# Fitting a minibinder to a proline-rich, aromatic patch on a DUF6415 protein

How do you grip a surface of prolines, phenylalanines and loop backbone? Nonpolar rings offer little scope for charge pairing, while backbone polar groups are costly to bury without a partner. That is the problem at this site on the DUF6415 family natural product biosynthesis protein from Streptomyces lydicus.

Target sequence: MDDKMARRGSYNADRMHAIVKAGENLIATTPFPPPRELEQYIRLLDRCLHILCSSAEERWGTLRKHSPEQLAFRRAIDYSRSAQAAGPGTGFVSATAYARGLWWAMKTLVDLAQ

Starting minibinder, 87 residues: MNIFPGEENLSRLEALRIIKAAFKFVVEYQKFYGNAIEELMEIVAYFSDEYGLDIKDDLIKLIKEGKLKEGLKKIKKIVKKAEKENQ

Modelled complex:
Amino acid sequence: MDDKMARRGSYNADRMHAIVKAGENLIATTPFPPPRELEQYIRLLDRCLHILCSSAEERWGTLRKHSPEQLAFRRAIDYSRSAQAAGPGTGFVSATAYARGLWWAMKTLVDLAQ
Amino acid sequence: MNIFPGEENLSRLEALRIIKAAFKFVVEYQKFYGNAIEELMEIVAYFSDEYGLDIKDDLIKLIKEGKLKEGLKKIKKIVKKAEKENQ
Repeated sequence: MDDKMARRGSYNADRMHAIVKAGENLIATTPFPPPRELEQYIRLLDRCLHILCSSAEERWGTLRKHSPEQLAFRRAIDYSRSAQAAGPGTGFVSATAYARGLWWAMKTLVDLAQ
Repeated sequence: MNIFPGEENLSRLEALRIIKAAFKFVVEYQKFYGNAIEELMEIVAYFSDEYGLDIKDDLIKLIKEGKLKEGLKKIKKIVKKAEKENQ
């Protein structure tokens, strides 16, 4: 059973890493991403962040109170909640900044889950 | 205004290219965003002032007059000239 959980976790991590890497191309290297691609990627990040935050909350609850790892999980979860709440606004700069915030939140949570 | 990671390390040519990219984007996609014209003006002002480009007043005038394609043509010429000077 423990090997099944490790393999399932690793599989999810590989997919989440691939999604983060796709964002490097769309968000980090493209100054003004095309609107429809950006919208699609934002929706993907939002779905992934719901999954990652839920898993991170469970992990946070198992960690030693006030440990550096527990604090890192709390900060990453709080950052993700703030990033999701910010919204894309009404401009292309604001929409791109929103997507970048979601991307960083996802990257942080993916890195912690390793 | 932190539009891109590491923007404080940009050269003058890179700043000009960002302004060009913003014009090109707004010409193509402004209908997708209710605040696109205002954000274009903010980008032009920010990078022109921050990098001493001395192009702000001319480009903002064109944007306010609705002459976006003229503005794009102008920034394209400025970028080309700057590229020749930097090789």

All structures and binding effects here are computed, and none has been tested experimentally. Each variant is built on the running best and compared with it. Replacements always refer to the binder.

## The N-terminal loop and the face of helix 1

Under E7->Q, predicted binding to the target is better. Neither side chain keeps a steady target contact from this loop position, although binder I3 now lies against target F32. Removing the charge may help the loop settle, but the contacts offer no direct explanation. Q7 is carried forward.

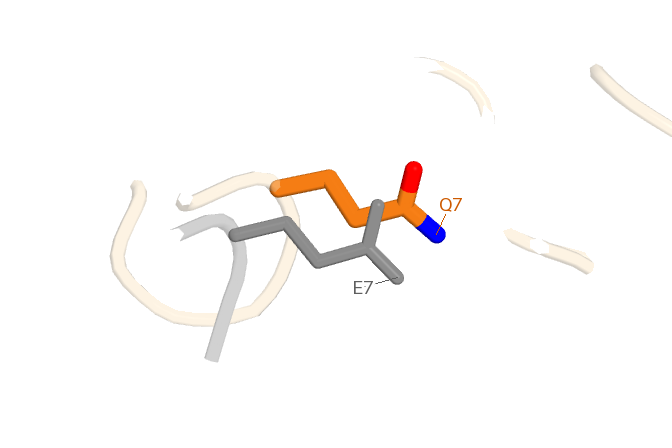
E7->Q, with the old side chain gray and the new one orange; target residues, blue in these close-ups, are too distant to appear here. Dashes in these pictures mark polar contacts in a single prediction; the discussion ignores those that don't recur across predictions.

With F25->M, the binder is expected to bind about as tightly. The ring in helix 1 spans target F32, P35 and F92, whereas methionine reaches only the phenylalanines. Binder A21, A22 and Y33 gain contacts and M1 loses its hold on target V93, so small adjustments may offset the loss of the ring. F25 stays.

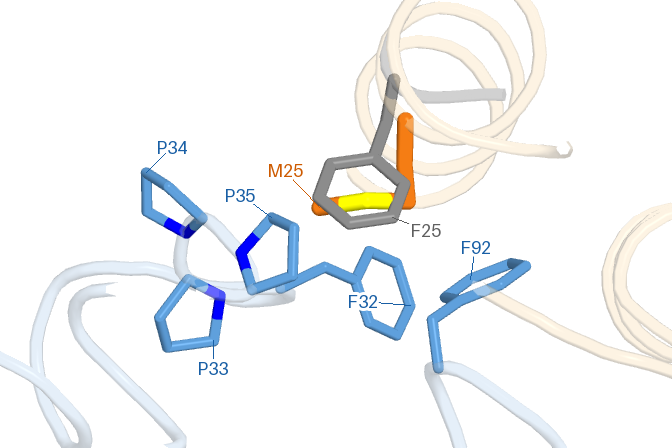
F25->M beside target F32, P35 and F92.

Status of I3->L with F32->E: predicted affinity roughly retained from the running best. Leucine still meets target F32 and V93 and keeps the backbone hydrogen bond to target R100. Glutamate touches target P35 as the binder's own F32 does, suggesting that this spot need not be aromatic. Neither replacement is kept.

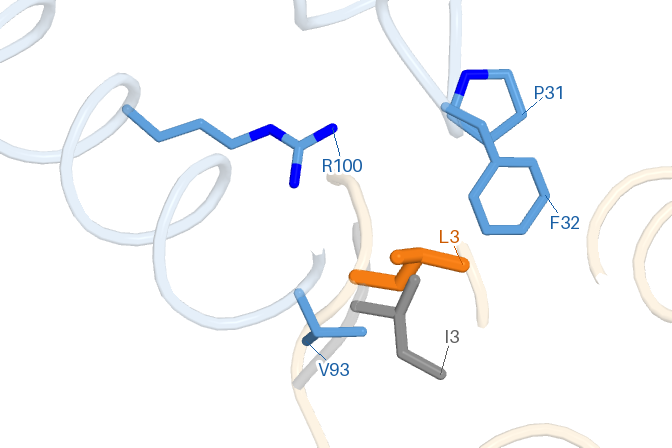
I3->L near target P31, F32, V93 and R100.

As long as A22->L is included, the binder is predicted to underperform the running best by a wide margin. Alanine sits against target F32, while the leucine variant has no reliable bound arrangement. There is probably too little room for a larger side chain.

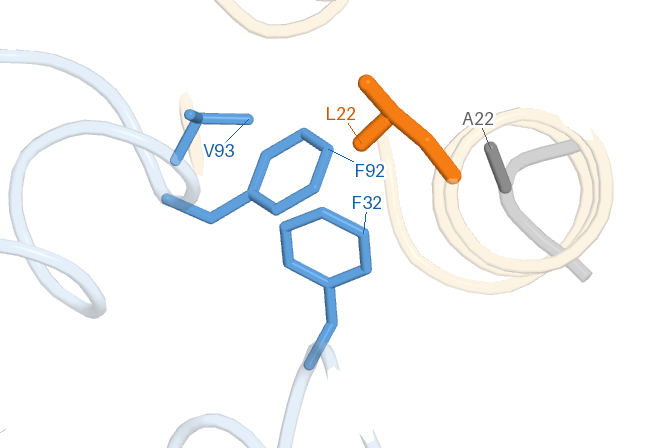
A22->L with target F32, F92 and V93.

Versus the running best, I3->V with Y29->F binds far worse in the model. Valine loses isoleucine's contacts with target F32 and V93, along with the backbone hydrogen bond to target R100. F29 still meets target P35, though without tyrosine's hydroxyl. The visible damage is at position 3, but either replacement could contribute.

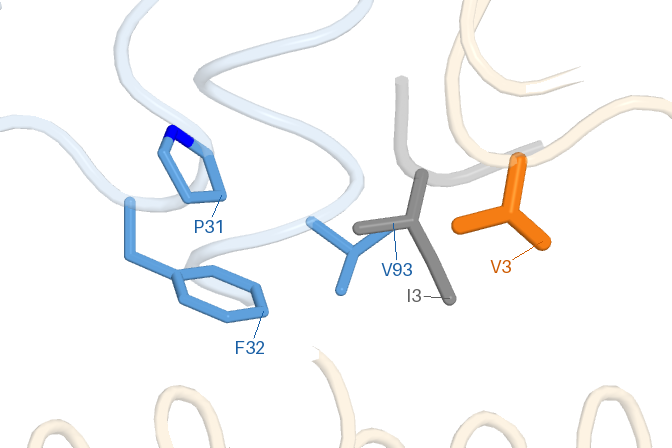
I3->V near target P31, F32 and V93.

Under V26->I, predicted binding is much worse. Both residues touch target F92, so the contacts do not explain the drop. An extra methylene may be enough to crowd a snug fit.

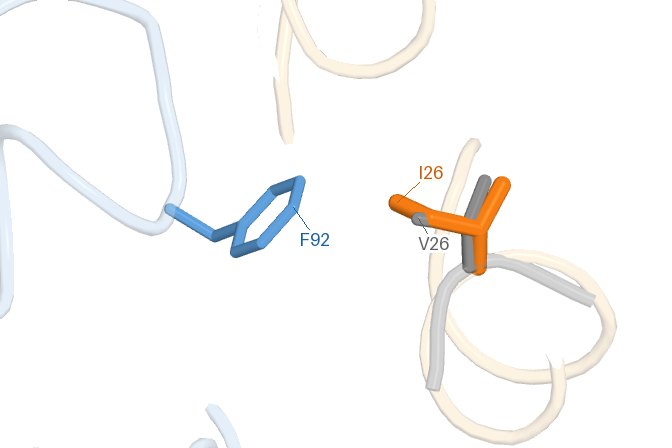
V26->I beside target F92.

With Y29->L, the binder is expected to bind far less tightly. Tyrosine rests against target P35, and with leucine the complex cannot be placed with confidence. Aromatic faces pair well with proline rings, a fit that a branched aliphatic side chain may fail to reproduce.

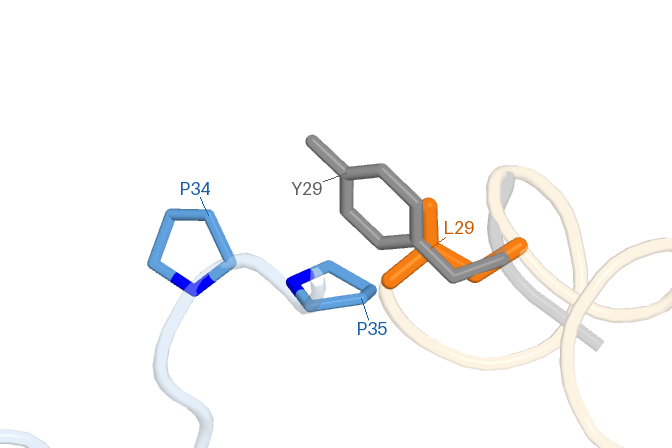
Y29->L laid onto the earlier design's pose, beside target P34 and P35.

Status of A22->G: predicted affinity diminished versus the running best. Without the methyl group, the position only grazes target F32, and glycine may also loosen the helix. Given the larger loss with leucine, this space seems sized for alanine.

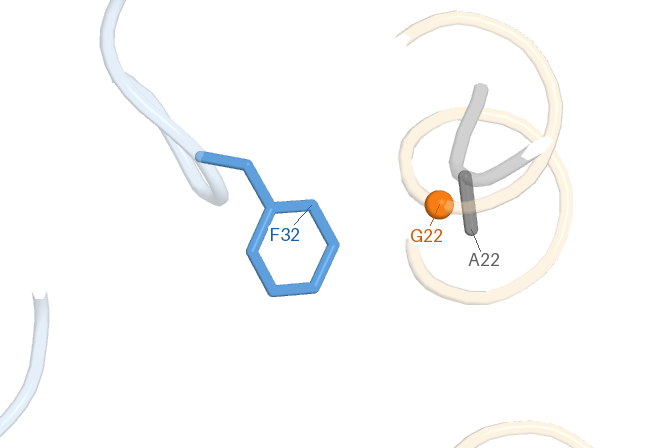
A22->G beside target F32.

## Helix 2 and the connecting loop

As long as E39->D is included, the binder is predicted to outbind the running best. Glutamate hydrogen-bonds to the backbone of target F92, V93 and S94. Aspartate keeps the bonds to F92 and V93 but gives up S94 and a contact with target G91. Binder N35 gains a hydrogen bond to target T90, while I3 loses its nonpolar contacts.

Target F92 and V93 lie at the start of a helix, where backbone NH groups typically lack partners. A shorter, less flexible carboxylate may cap them more economically. D39 joins the running best.

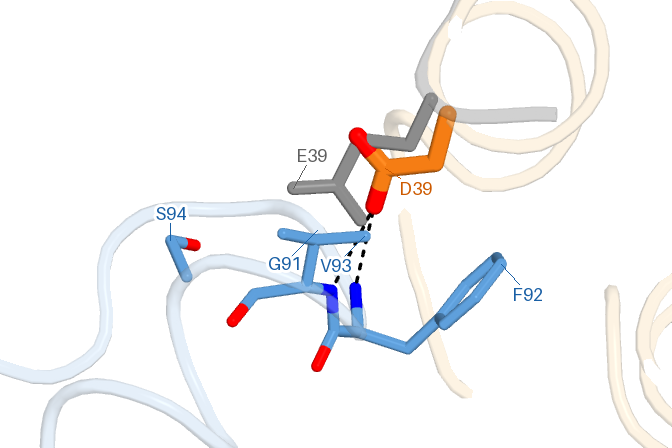
E39->D at target G91, F92, V93 and S94.

Versus the running best, Y33->V is predicted to bind far worse. Tyrosine bridges target P35, G91 and F92, and valine no longer reaches G91. Binder F32 also loses target P35, and binder N35 loses its backbone hydrogen bond with target T90. The large ring seems to support the surrounding loop.

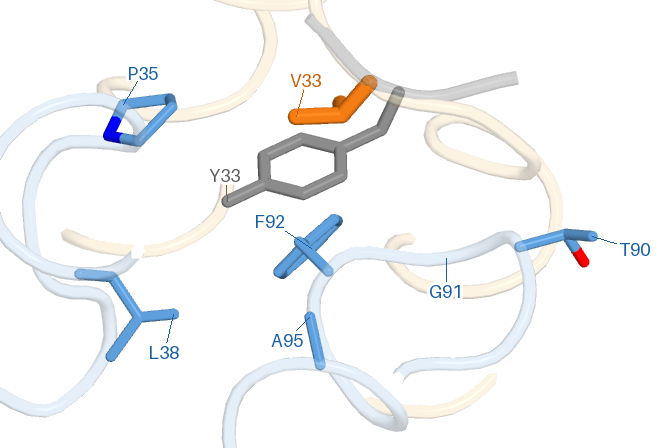
Y33->V among target P35, T90, G91 and F92.

Under G34->P with N35->A, modelled binding is better. Proline trades glycine's backbone hydrogen bond with target T90 for side-chain contact. Alanine drops asparagine's additional hydrogen bond to T90 but keeps the backbone bond and close contact, and binder I3 regains target F32. A stiffer loop could explain the gain, though neither replacement is tested alone. Both are carried forward.

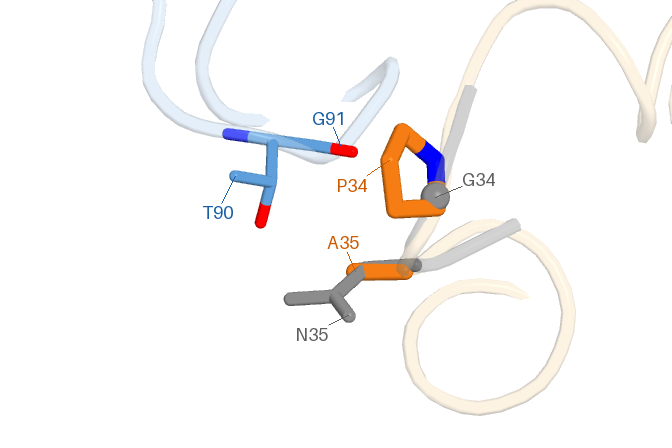
G34->P and N35->A beside target T90 and G91.

With D39->V, the binder is expected to bind much less tightly. Aspartate bonds to the backbone of target F92 and V93, whereas the valine variant yields no dependable pose. Valine's side chain cannot accept hydrogen bonds, which supports a need for the capping that either acidic residue can supply.

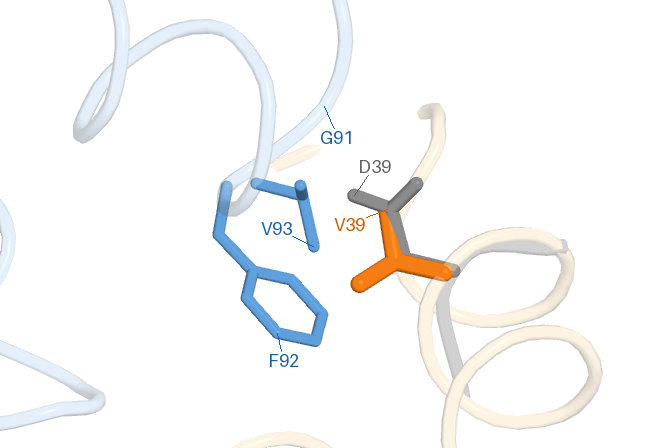
D39->V laid onto the earlier design's pose, near target G91, F92 and V93.

Status of Y33->M: predicted affinity sharply diminished versus the running best. In place of tyrosine's contacts with target P35, G91 and F92, there is no trustworthy bound structure. Methionine is long and hydrophobic, but apparently no substitute for a broad, rigid ring.

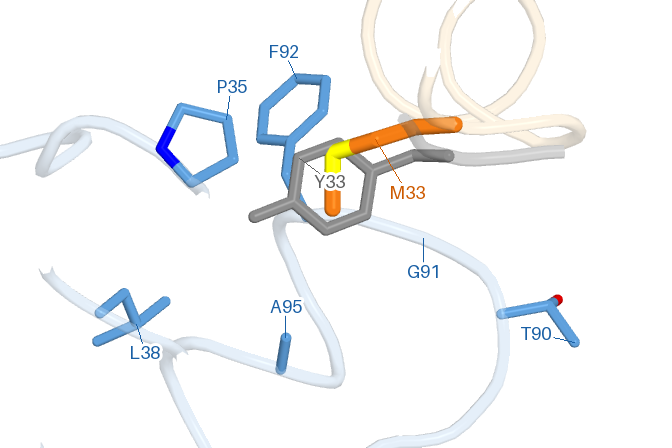
Y33->M with target P35, G91 and F92.

## The loops and helix around the target's rings

As long as N2->I is included, the binder is predicted to track the running best closely. Both side chains merely brush target V93, so the added hydrophobicity probably has little to work against. N2 stays.

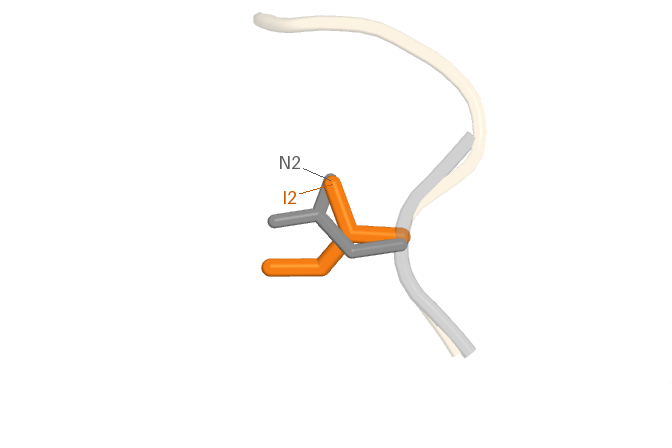
N2->I, with no target residue near enough to be drawn.

Versus the running best, Y33->G binds far worse in the model. The side chain spanning target P35, G91 and F92 is gone, and no convincing pose emerges. Together with valine and methionine, this points to a need for tyrosine's size and shape.

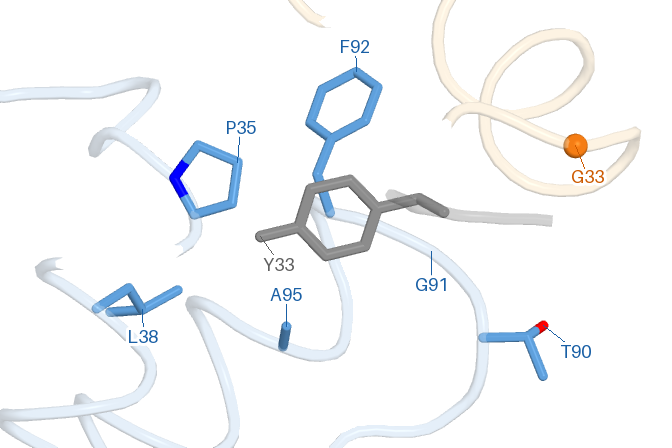
Y33->G laid onto the earlier design's pose, among target P35, G91 and F92.

Under F4->D, predicted binding is much worse. Phenylalanine leans on target P31, while aspartate finds no lasting contact. Binder M1 also loses target V93 and binder I3 loses target F32, suggesting that a nonpolar residue here steadies the whole N-terminal stretch.

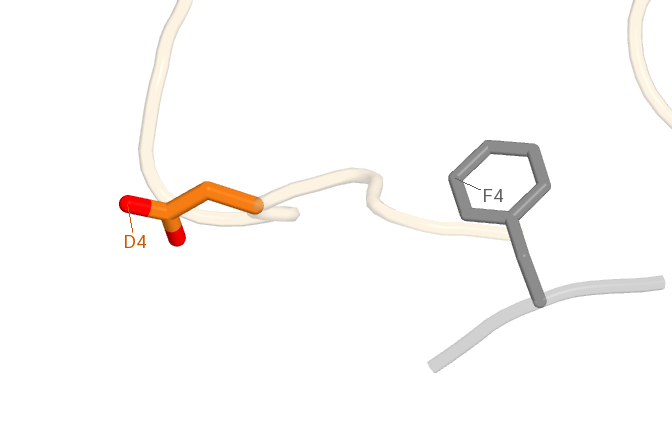
F4->D, with the old binder laid onto the new pose and no target residue close enough to show.

With F4->Q and A36->I, the binder is expected to bind far less tightly. Glutamine touches target R100 instead of P31, I36 meets target F92 as alanine does, and binder Y33 picks up target A95. Lost proline contact or crowding at position 36 could be responsible, and this variant cannot separate them.

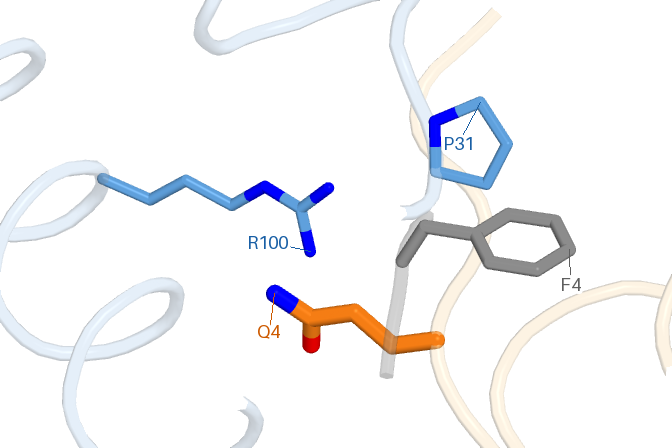
F4->Q near target P31 and R100.

Status of F4->L: predicted affinity about level with the running best. Leucine only skims target P31 and R100, but binder I3 picks up P31, while binder P5 loses R100. Nonpolar character seems to matter more here than aromaticity. F4 is retained.

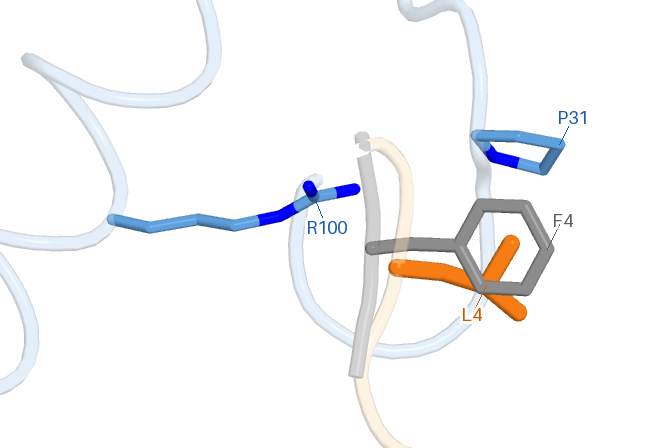
F4->L near target P31 and R100.

As long as F25->P is included, the binder is predicted to fall far short of the running best. The ring joining target F32, P35 and F92 disappears, and the pose becomes uncertain. Unlike methionine, proline lacks both reach and a backbone NH, so it probably distorts helix 1 as well.

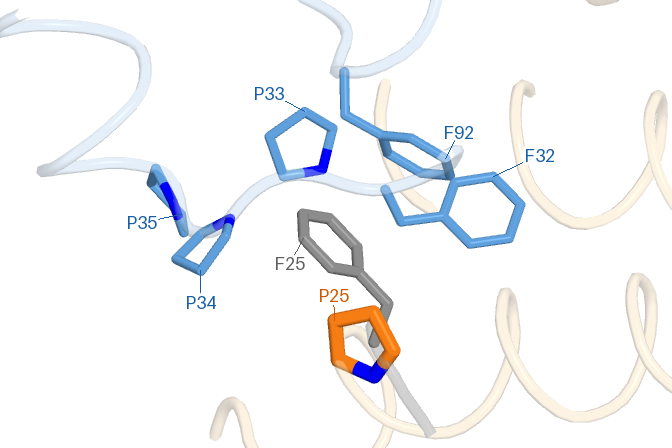
F25->P laid onto the earlier design's pose, beside target F32, P35 and F92.

## What the target wants from a binder

The overall best design carries E7->Q, G34->P, N35->A and E39->D. It is predicted to bind far better than the start, with a confidently modelled interface.

Final sequence: MNIFPGQENLSRLEALRIIKAAFKFVVEYQKFYPAAIEDLMEIVAYFSDEYGLDIKDDLIKLIKEGKLKEGLKKIKKIVKKAEKENQ

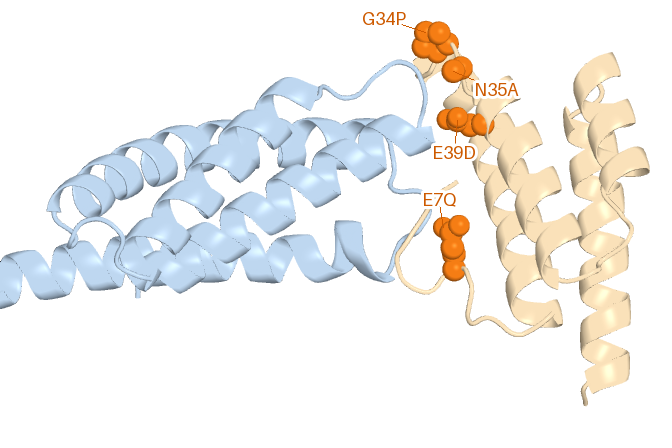
The final complex, with the target pale blue, the binder pale orange and the side chains that differ from the start as orange spheres.

The predictions favor a closely fitted nonpolar face over target F32, P35 and F92. On the binder, that means tyrosines at 29 and 33, phenylalanine or methionine at 25, alanine at 22 and valine at 26. Binder I18, A21, A36 and I43 complete this face, though none is varied alone.

Beside it, the models favor a carboxylate at binder position 39, preferably aspartate, facing the backbone of target F92 and V93, and the P34 and A35 pair against target T90. At the binder's N-terminus they favor hydrophobic residues, isoleucine or leucine at 3 and phenylalanine or leucine at 4, with glutamine over glutamate at 7. Binder positions 2 and 32 look more forgiving.

The changes to avoid, by these predictions, are extra bulk at 22 or 26, glycine at 22, proline at 25, loss of the ring at 29 or 33, aspartate at 4, and a nonpolar side chain in place of the acid at 39.